The target is a bacterial glutaredoxin-like protein.

Target sequence: MAELTLYKFDTCPFCRKVMAYIDEAWPKDKPIAYRDVRREADAYDELLRIGGMTQVPCLVIDGVPLYESDDIVAWLAAHKDE

Starting binder sequence: EITLRDFERFLREVMKEVMKRPSPREAVELFSRAMREVREAMARNGFSERETRRFKIMAFVIVRRFVRRSGSEGAEELLKRLFAVIAQ

Computed backbone of the complex, before any changes:
């Protein structure tokens, strides 16, 4: 099972789309760590280091960044049973 | 020397041909052969597990974009089959 971290901030509409999907459809027993890039200075720096930019939402999958809310939701939907 | 960017370019060219196939079966067969070549080339050139994961995620995004652009009725079933090939 992949290690998953979602970088976000709470008022971002695209982040809310991803978080709503996770809340409603992602298996509760498969953890996704949340990092708030506006409240946690180390999360902002971490995202910049991993992805080379601070665009959110960003799902980091075993250390590899995936951007764009639609791609993130699609990836989660395709991998929810793994 | 071969890089992940070279594999990305190859994948994009492969997808142009995959989307020209007249049937989903032929599309999956072409894609499967191309991905086998990528996996073998990555092994020959000493790509790490992390680099392989990076390629698989990139491939997921690219393949999804190409197939969804087609707007075909069978897009979801084709995507499932192509994603299974990437996962191998």

Nothing here is measured in a lab: every structure and every outcome is a computational prediction.

When introduced together into the starting binder, R53S, F60M and F83L are predicted to impair binding severely. In binder helix 3, R53 hydrogen-bonds to the backbone of target D62, and F60 rests against target A74, W75, A78 and H79. F83, in helix 4, only grazes target A78. The candidate has no reliable docked structure. Losing the F60 ring is a plausible cause, though the three effects cannot be separated.

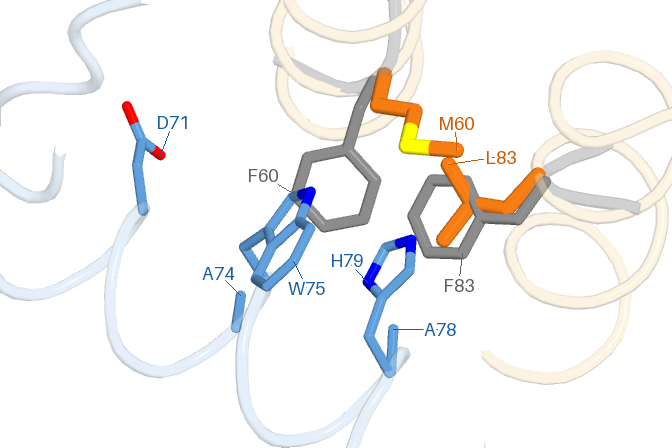
F60M and F83L overlaid on the earlier pose near target A74, W75, A78 and H79, with old side chains gray, new ones orange and target residues blue. Here and below, any dashes link polar atoms that lie close in one sampled model; the text counts only contacts that most of the models share.

Here's my read on N45S: probably no real difference in predicted affinity. Neither side chain at this helix 2 position keeps steady contact with the target. The starting design remains the running best.

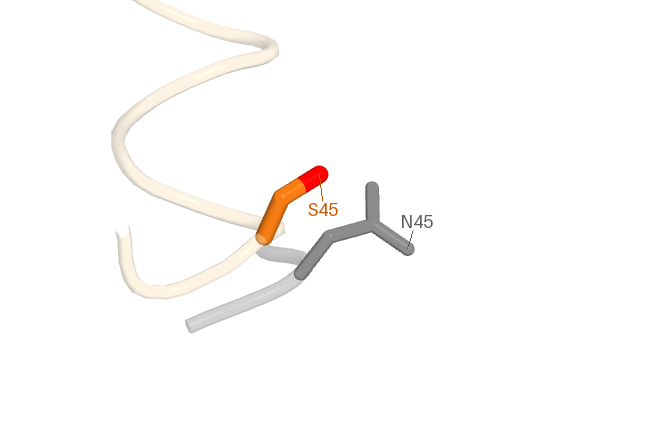
N45S, with no target residue close enough to draw.

Variant R50L, I57A, R65S -> a large predicted affinity loss. All three sit in binder helix 3. R50 hydrogen-bonds to the backbone of target G63, I57 nestles against target I61, V64 and L66, and R65 forms a salt bridge with target D71. The substitutions remove two charges and most of a hydrophobic side chain, and the model can no longer place the binder with confidence.

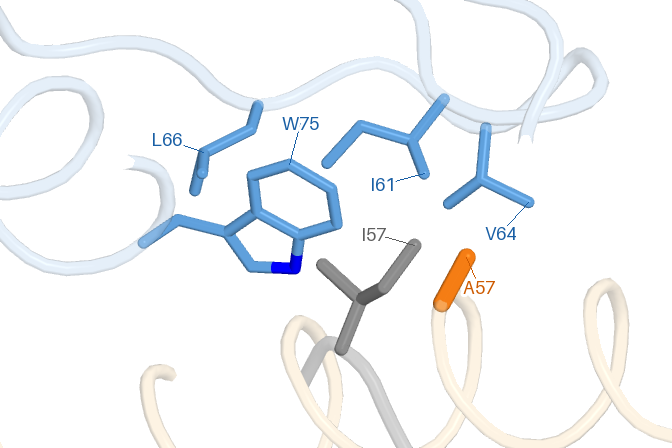
I57A beside target I61, V64, L66 and W75.

Introducing E13A and A87D is predicted to improve binding. Binder position 13, in helix 1, has no steady target contact before or after. In helix 4, A87 has none either, but D87 hydrogen-bonds to target H79, while also coming close to the like-charged target E82. The new bond may explain the gain, although E13A could contribute indirectly. Both substitutions enter the running best.

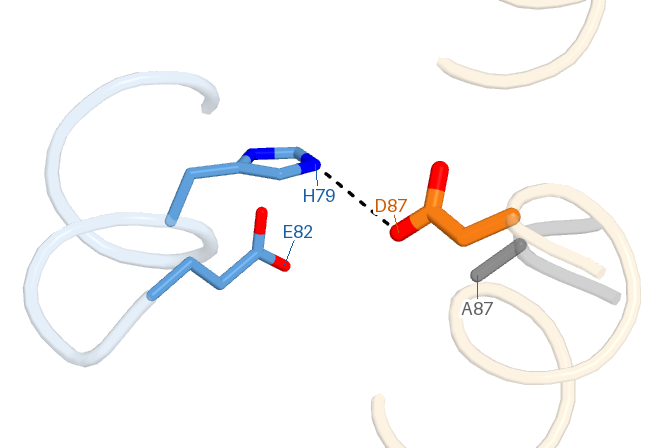
A87D beside target H79 and E82.

My read on F83R: probably a loss in predicted affinity. Binder F83 lies against target A78 in the running best, and arginine does the same, so the contacts alone do not explain the drop. A long, charged side chain may be a poor partner for the alanine's methyl group. F83 stays.

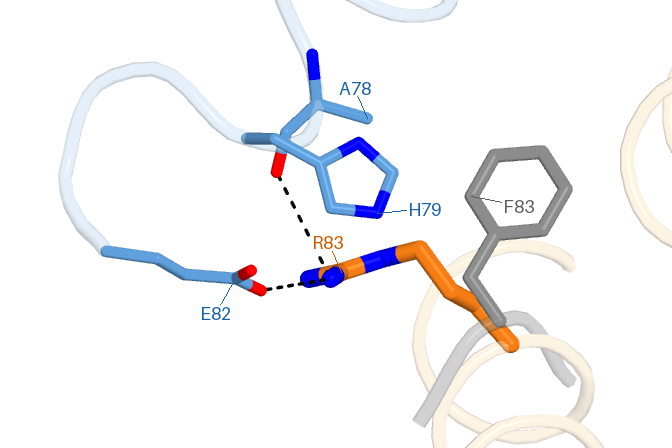
F83R near target A78, H79 and E82.

Variant R50S, F60Y, F83W -> a large predicted affinity loss. Serine is probably too short to reach the target G63 backbone as binder R50 does. Tyrosine adds a hydroxyl to the ring covering target A74, W75, A78 and H79, and tryptophan adds bulk beside target A78. No dependable complex emerges to show which change matters.

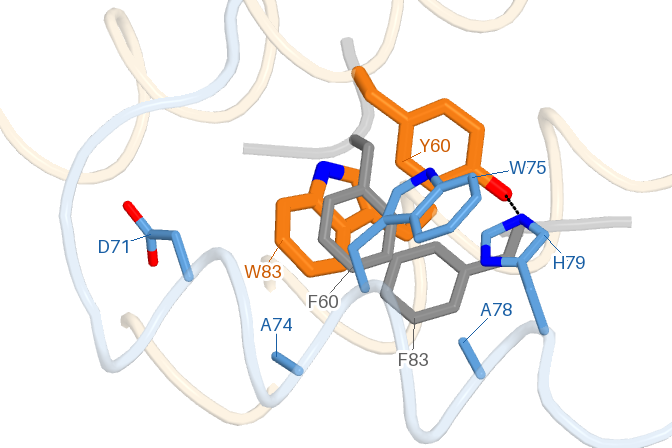
F60Y and F83W near target D71, A74, W75, A78 and H79.

With R65L and D87S introduced, predicted binding is much weaker. Leucine cannot replace the salt bridge from binder R65 to target D71. Serine removes the carboxylate that bonds to target H79, along with any repulsion from target E82. The binder's placement becomes uncertain. Since the starting design docks without D87, I suspect R65L more.

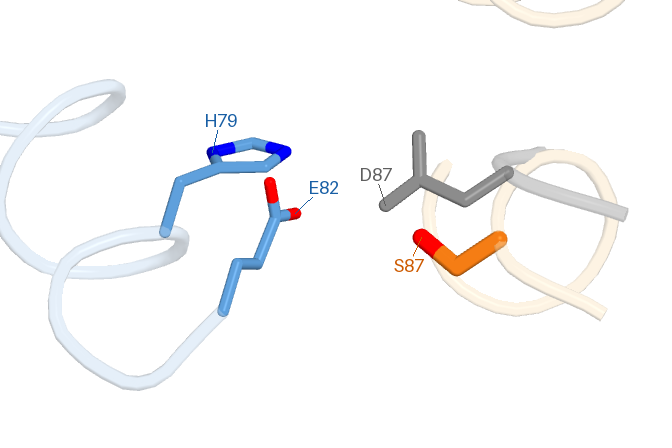
D87S beside target H79 and E82.

My read on R53M with I57K: probably a large loss in predicted affinity. Binder R53 both leans on target D62 and bonds to its backbone, and a methionine side chain cannot donate that hydrogen bond. Lysine brings a charge to the spot where I57 meets target I61, V64 and L66. Burying it among hydrophobic residues is likely costly, but there is no trustworthy pose to confirm this.

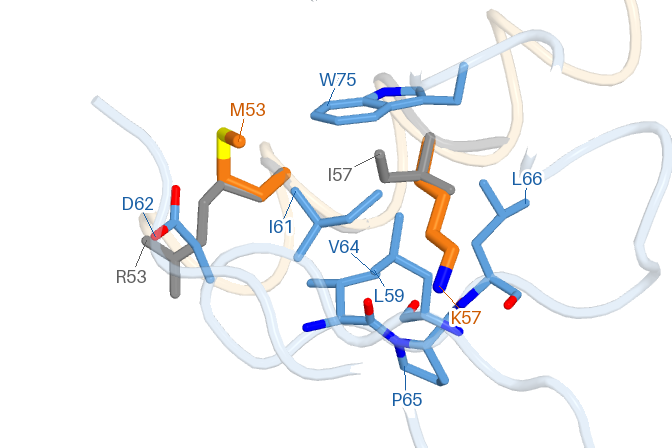
I57K and R53M overlaid on the earlier pose near target I61, D62, V64 and L66.

Variant R64M -> a large predicted affinity loss. Binder R64, in helix 3, pairs with target D71 and rests on target A74. Methionine keeps a long side chain but has no polar tip, and this one substitution leaves the binder without a convincing pose. The position may need a group able to donate hydrogen bonds near the aspartate.

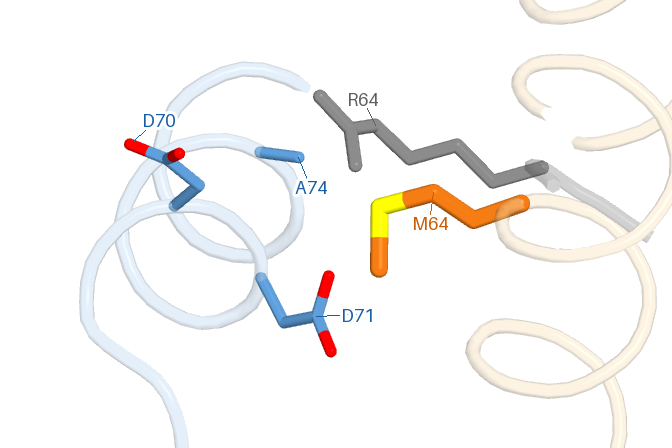
R64M near target D70, D71 and A74.

Introduced together, F60N, R64Q and F83N are predicted to impair binding heavily. The binder docks, but in a shifted position. N60 trades the ring's broad packing for a hydrogen bond to target W75, and N83 loses target A78. Q64 gives up the salt bridge, bonds to the backbone of target D71 and touches target A74 and W75.

Elsewhere, binder R50 and R53 lose their backbone bonds and R54 leaves target V64. In exchange, binder R53 forms a salt bridge with target D62, I57 touches that same residue, and V61 reaches target L66. These new contacts apparently cannot make up for the lost ones, including the packing of two aromatic rings.

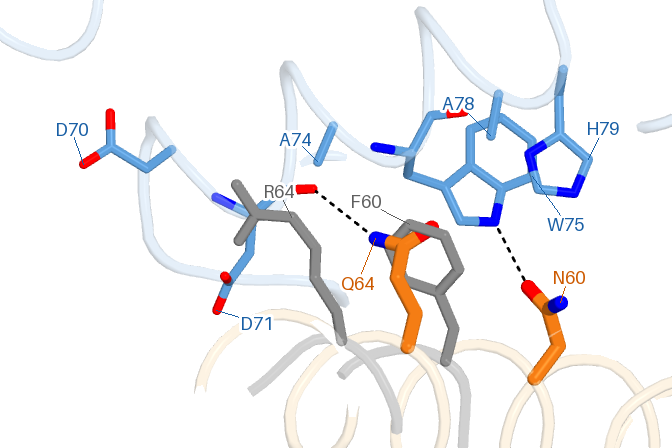
F60N and R64Q near target D71, A74, W75, A78 and H79.

My read on V61D: probably a large loss in predicted affinity. Binder V61, in helix 3, sits against target D71. Aspartate would put one negative charge directly beside another, and that repulsion may be why the model finds no settled binding mode.

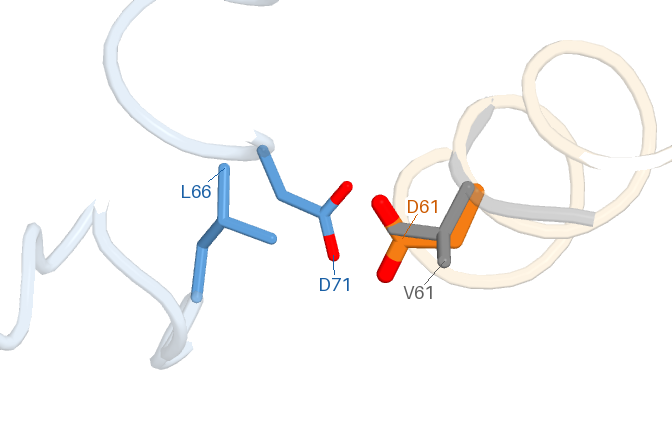
V61D overlaid on the earlier pose near target L66 and D71.

Variant K16A, R64D -> a large predicted affinity loss. Binder K16, in helix 1, has no steady target contact, so suspicion falls on R64D. It reverses the charge that pairs with target D71 and shortens the side chain resting on target A74. No reliable complex is found, which again suggests that acids are unwelcome here.

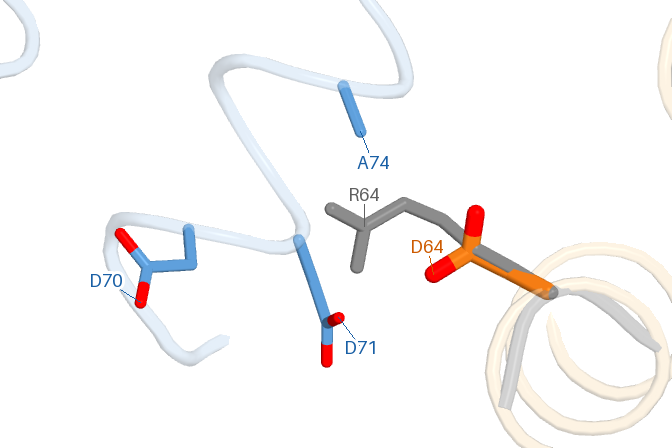
R64D overlaid on the earlier pose near target D70, D71 and A74.

On its own, R50K has essentially no effect on predicted binding. Lysine loses the hydrogen bond to the target G63 backbone and only brushes target G63 and V64. That bond therefore seems dispensable, at least while the binder keeps a long, positive side chain here. The running best retains R50.

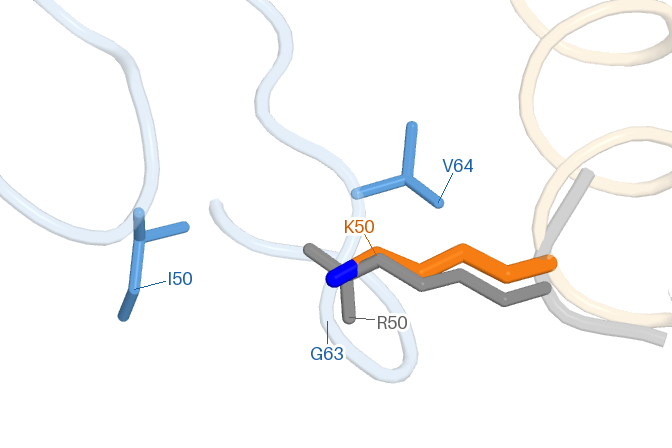
R50K near target I50, G63 and V64.

My read on R64N: probably a gain in predicted affinity. Asparagine gives up the salt bridge to target D71 and makes only light contact with target A74. Binder D87 also loses its bond to target H79, so the contacts do not account for the improvement. A compact amide may suit this spot because, unlike methionine or aspartate, it can donate hydrogen bonds. R64N joins the running best.

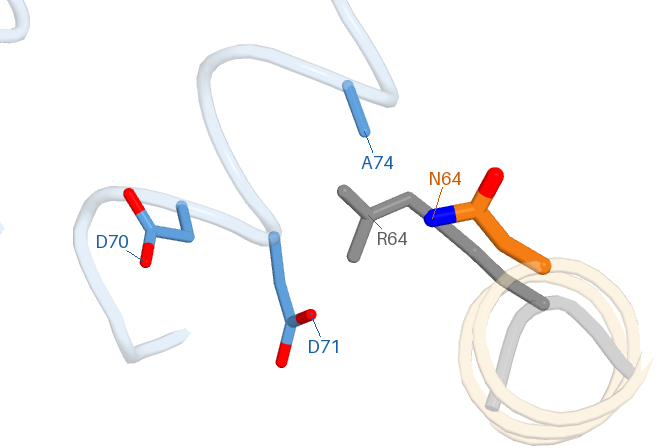
R64N near target D70, D71 and A74.

Variant R21Q, S32R, R53L -> predicted affinity about level. Binder positions 21, in a loop, and 32, in helix 2, have no steady target contact in either form. L53 drops the backbone bond to target D62 but lies against both target D62 and V64, and binder D87 regains its bond to target H79. Added packing may offset the lost bond. None of the three is kept from this candidate.

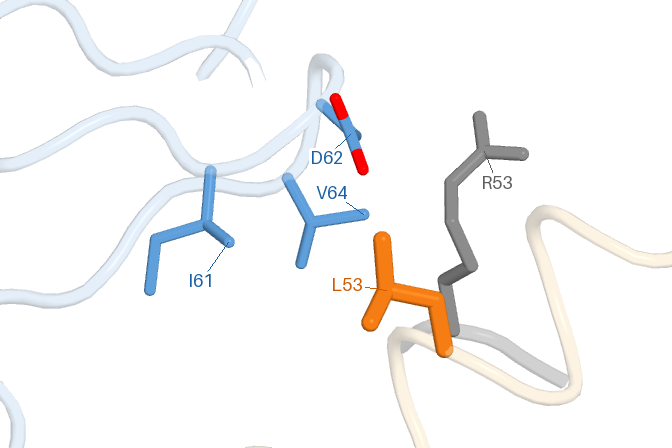
R53L beside target I61, D62 and V64.

When introduced together, R50V and R65Y are predicted to weaken binding sharply. Valine lacks the reach and charge of binder R50 at target G63, and tyrosine cannot reproduce the R65 salt bridge to target D71. The docking becomes unreliable, as it does in every earlier candidate that removes either positive charge, though always alongside other substitutions.

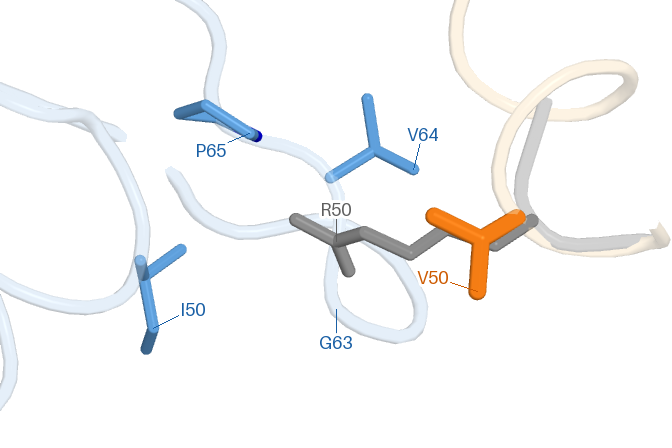
R50V overlaid on the earlier pose near target G63, V64 and P65.

My read on R53L, V63A and F83A together: probably a gain in predicted affinity. Binder L53 again exchanges the backbone bond for packing against target D62 and V64. Position 63, in binder helix 3, has no steady target contact either way, and A83 just skims target A78 and H79 where F83 rested on A78.

Binder N64 now hydrogen-bonds to target D71, and R68 settles against target D70 with a salt bridge. The smaller side chains may let helix 3 seat better, but no substitution can take sole credit, and the earlier candidate containing R53L only draws level. All three enter the running best.

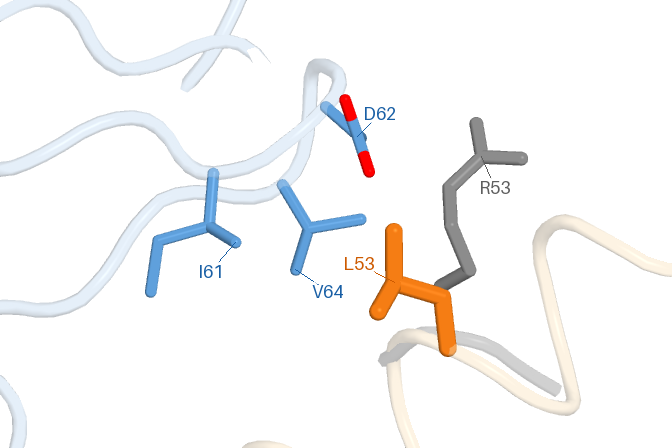
R53L near target I61, D62 and V64.

Variant L53T, F60N, R68K -> a large predicted affinity loss. Threonine offers less hydrophobic surface to target D62 and V64, and asparagine removes the ring spanning target A74, W75, A78 and H79. Lysine keeps the charge facing target D70 but changes its geometry. The model cannot settle on a pose. F60N looks the most disruptive, although it is not isolated.

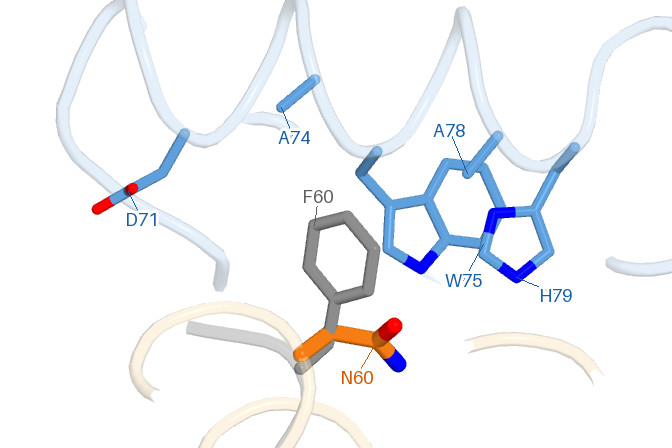
F60N overlaid on the earlier pose near target A74, W75, A78 and H79.

Introducing L53V and R68E is predicted to impair binding. Binder V53 still touches target D62 and V64, but E68 loses target D70, and N64 loses its bond to target D71. New packing of binder R50 on target V64 and binder K80 on target A78 does not compensate. Charge reversal opposite D70 is the likelier cause, and neither substitution is kept.

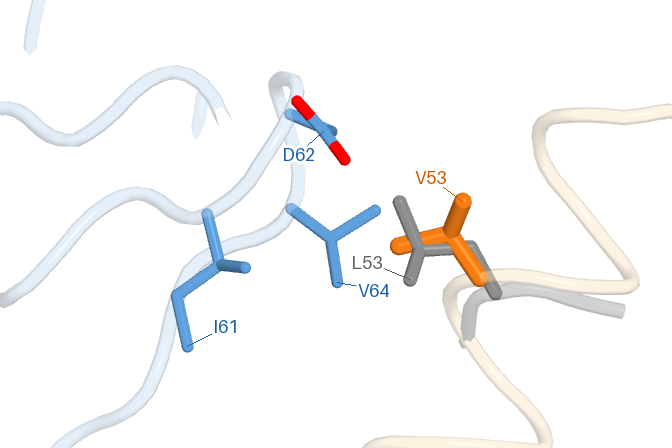
L53V beside target I61, D62 and V64.

The best design overall carries E13A, R53L, V63A, R64N, F83A and A87D. Its interface is confidently modelled, and its predicted binding is far better than that of the starting design.

Final binder sequence: EITLRDFERFLRAVMKEVMKRPSPREAVELFSRAMREVREAMARNGFSERETLRFKIMAFVIANRFVRRSGSEGAEELLKRLAAVIDQ

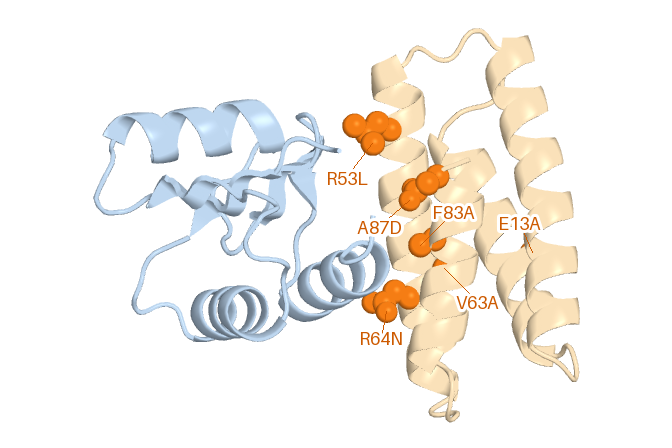
The final complex, with the target pale blue, the binder pale orange and side chains that differ from the start as orange spheres.

The predictions favor a binder whose helix 3 lays hydrophobic side chains across the target: I57 against target I61, V64 and L66, and F60 against target A74, W75, A78 and H79. Every candidate altering either fares much worse, though each also carries other substitutions. Beside them, leucine suits binder position 53 at target D62 and V64, R54 rests on target V64, and position 50 accepts arginine or lysine near target G63.

Facing target D70 and D71, the predictions favor positive charges and hydrogen-bond donors: binder R65 and R68 for salt bridges, and asparagine at 64, which outperforms arginine. Binder V61 provides an uncharged contact with target D71. In helix 4, the best design has a small alanine at 83, D87 bonding to target H79 and K80 pairing with target D81, although none of these is tested alone.

The predictions argue against acids at binder positions 61, 64 and 68, methionine at 64 and arginine at 83. Less directly, they also argue against shrinking or charging I57, replacing the F60 ring, and removing the positive charge at 50 or 65.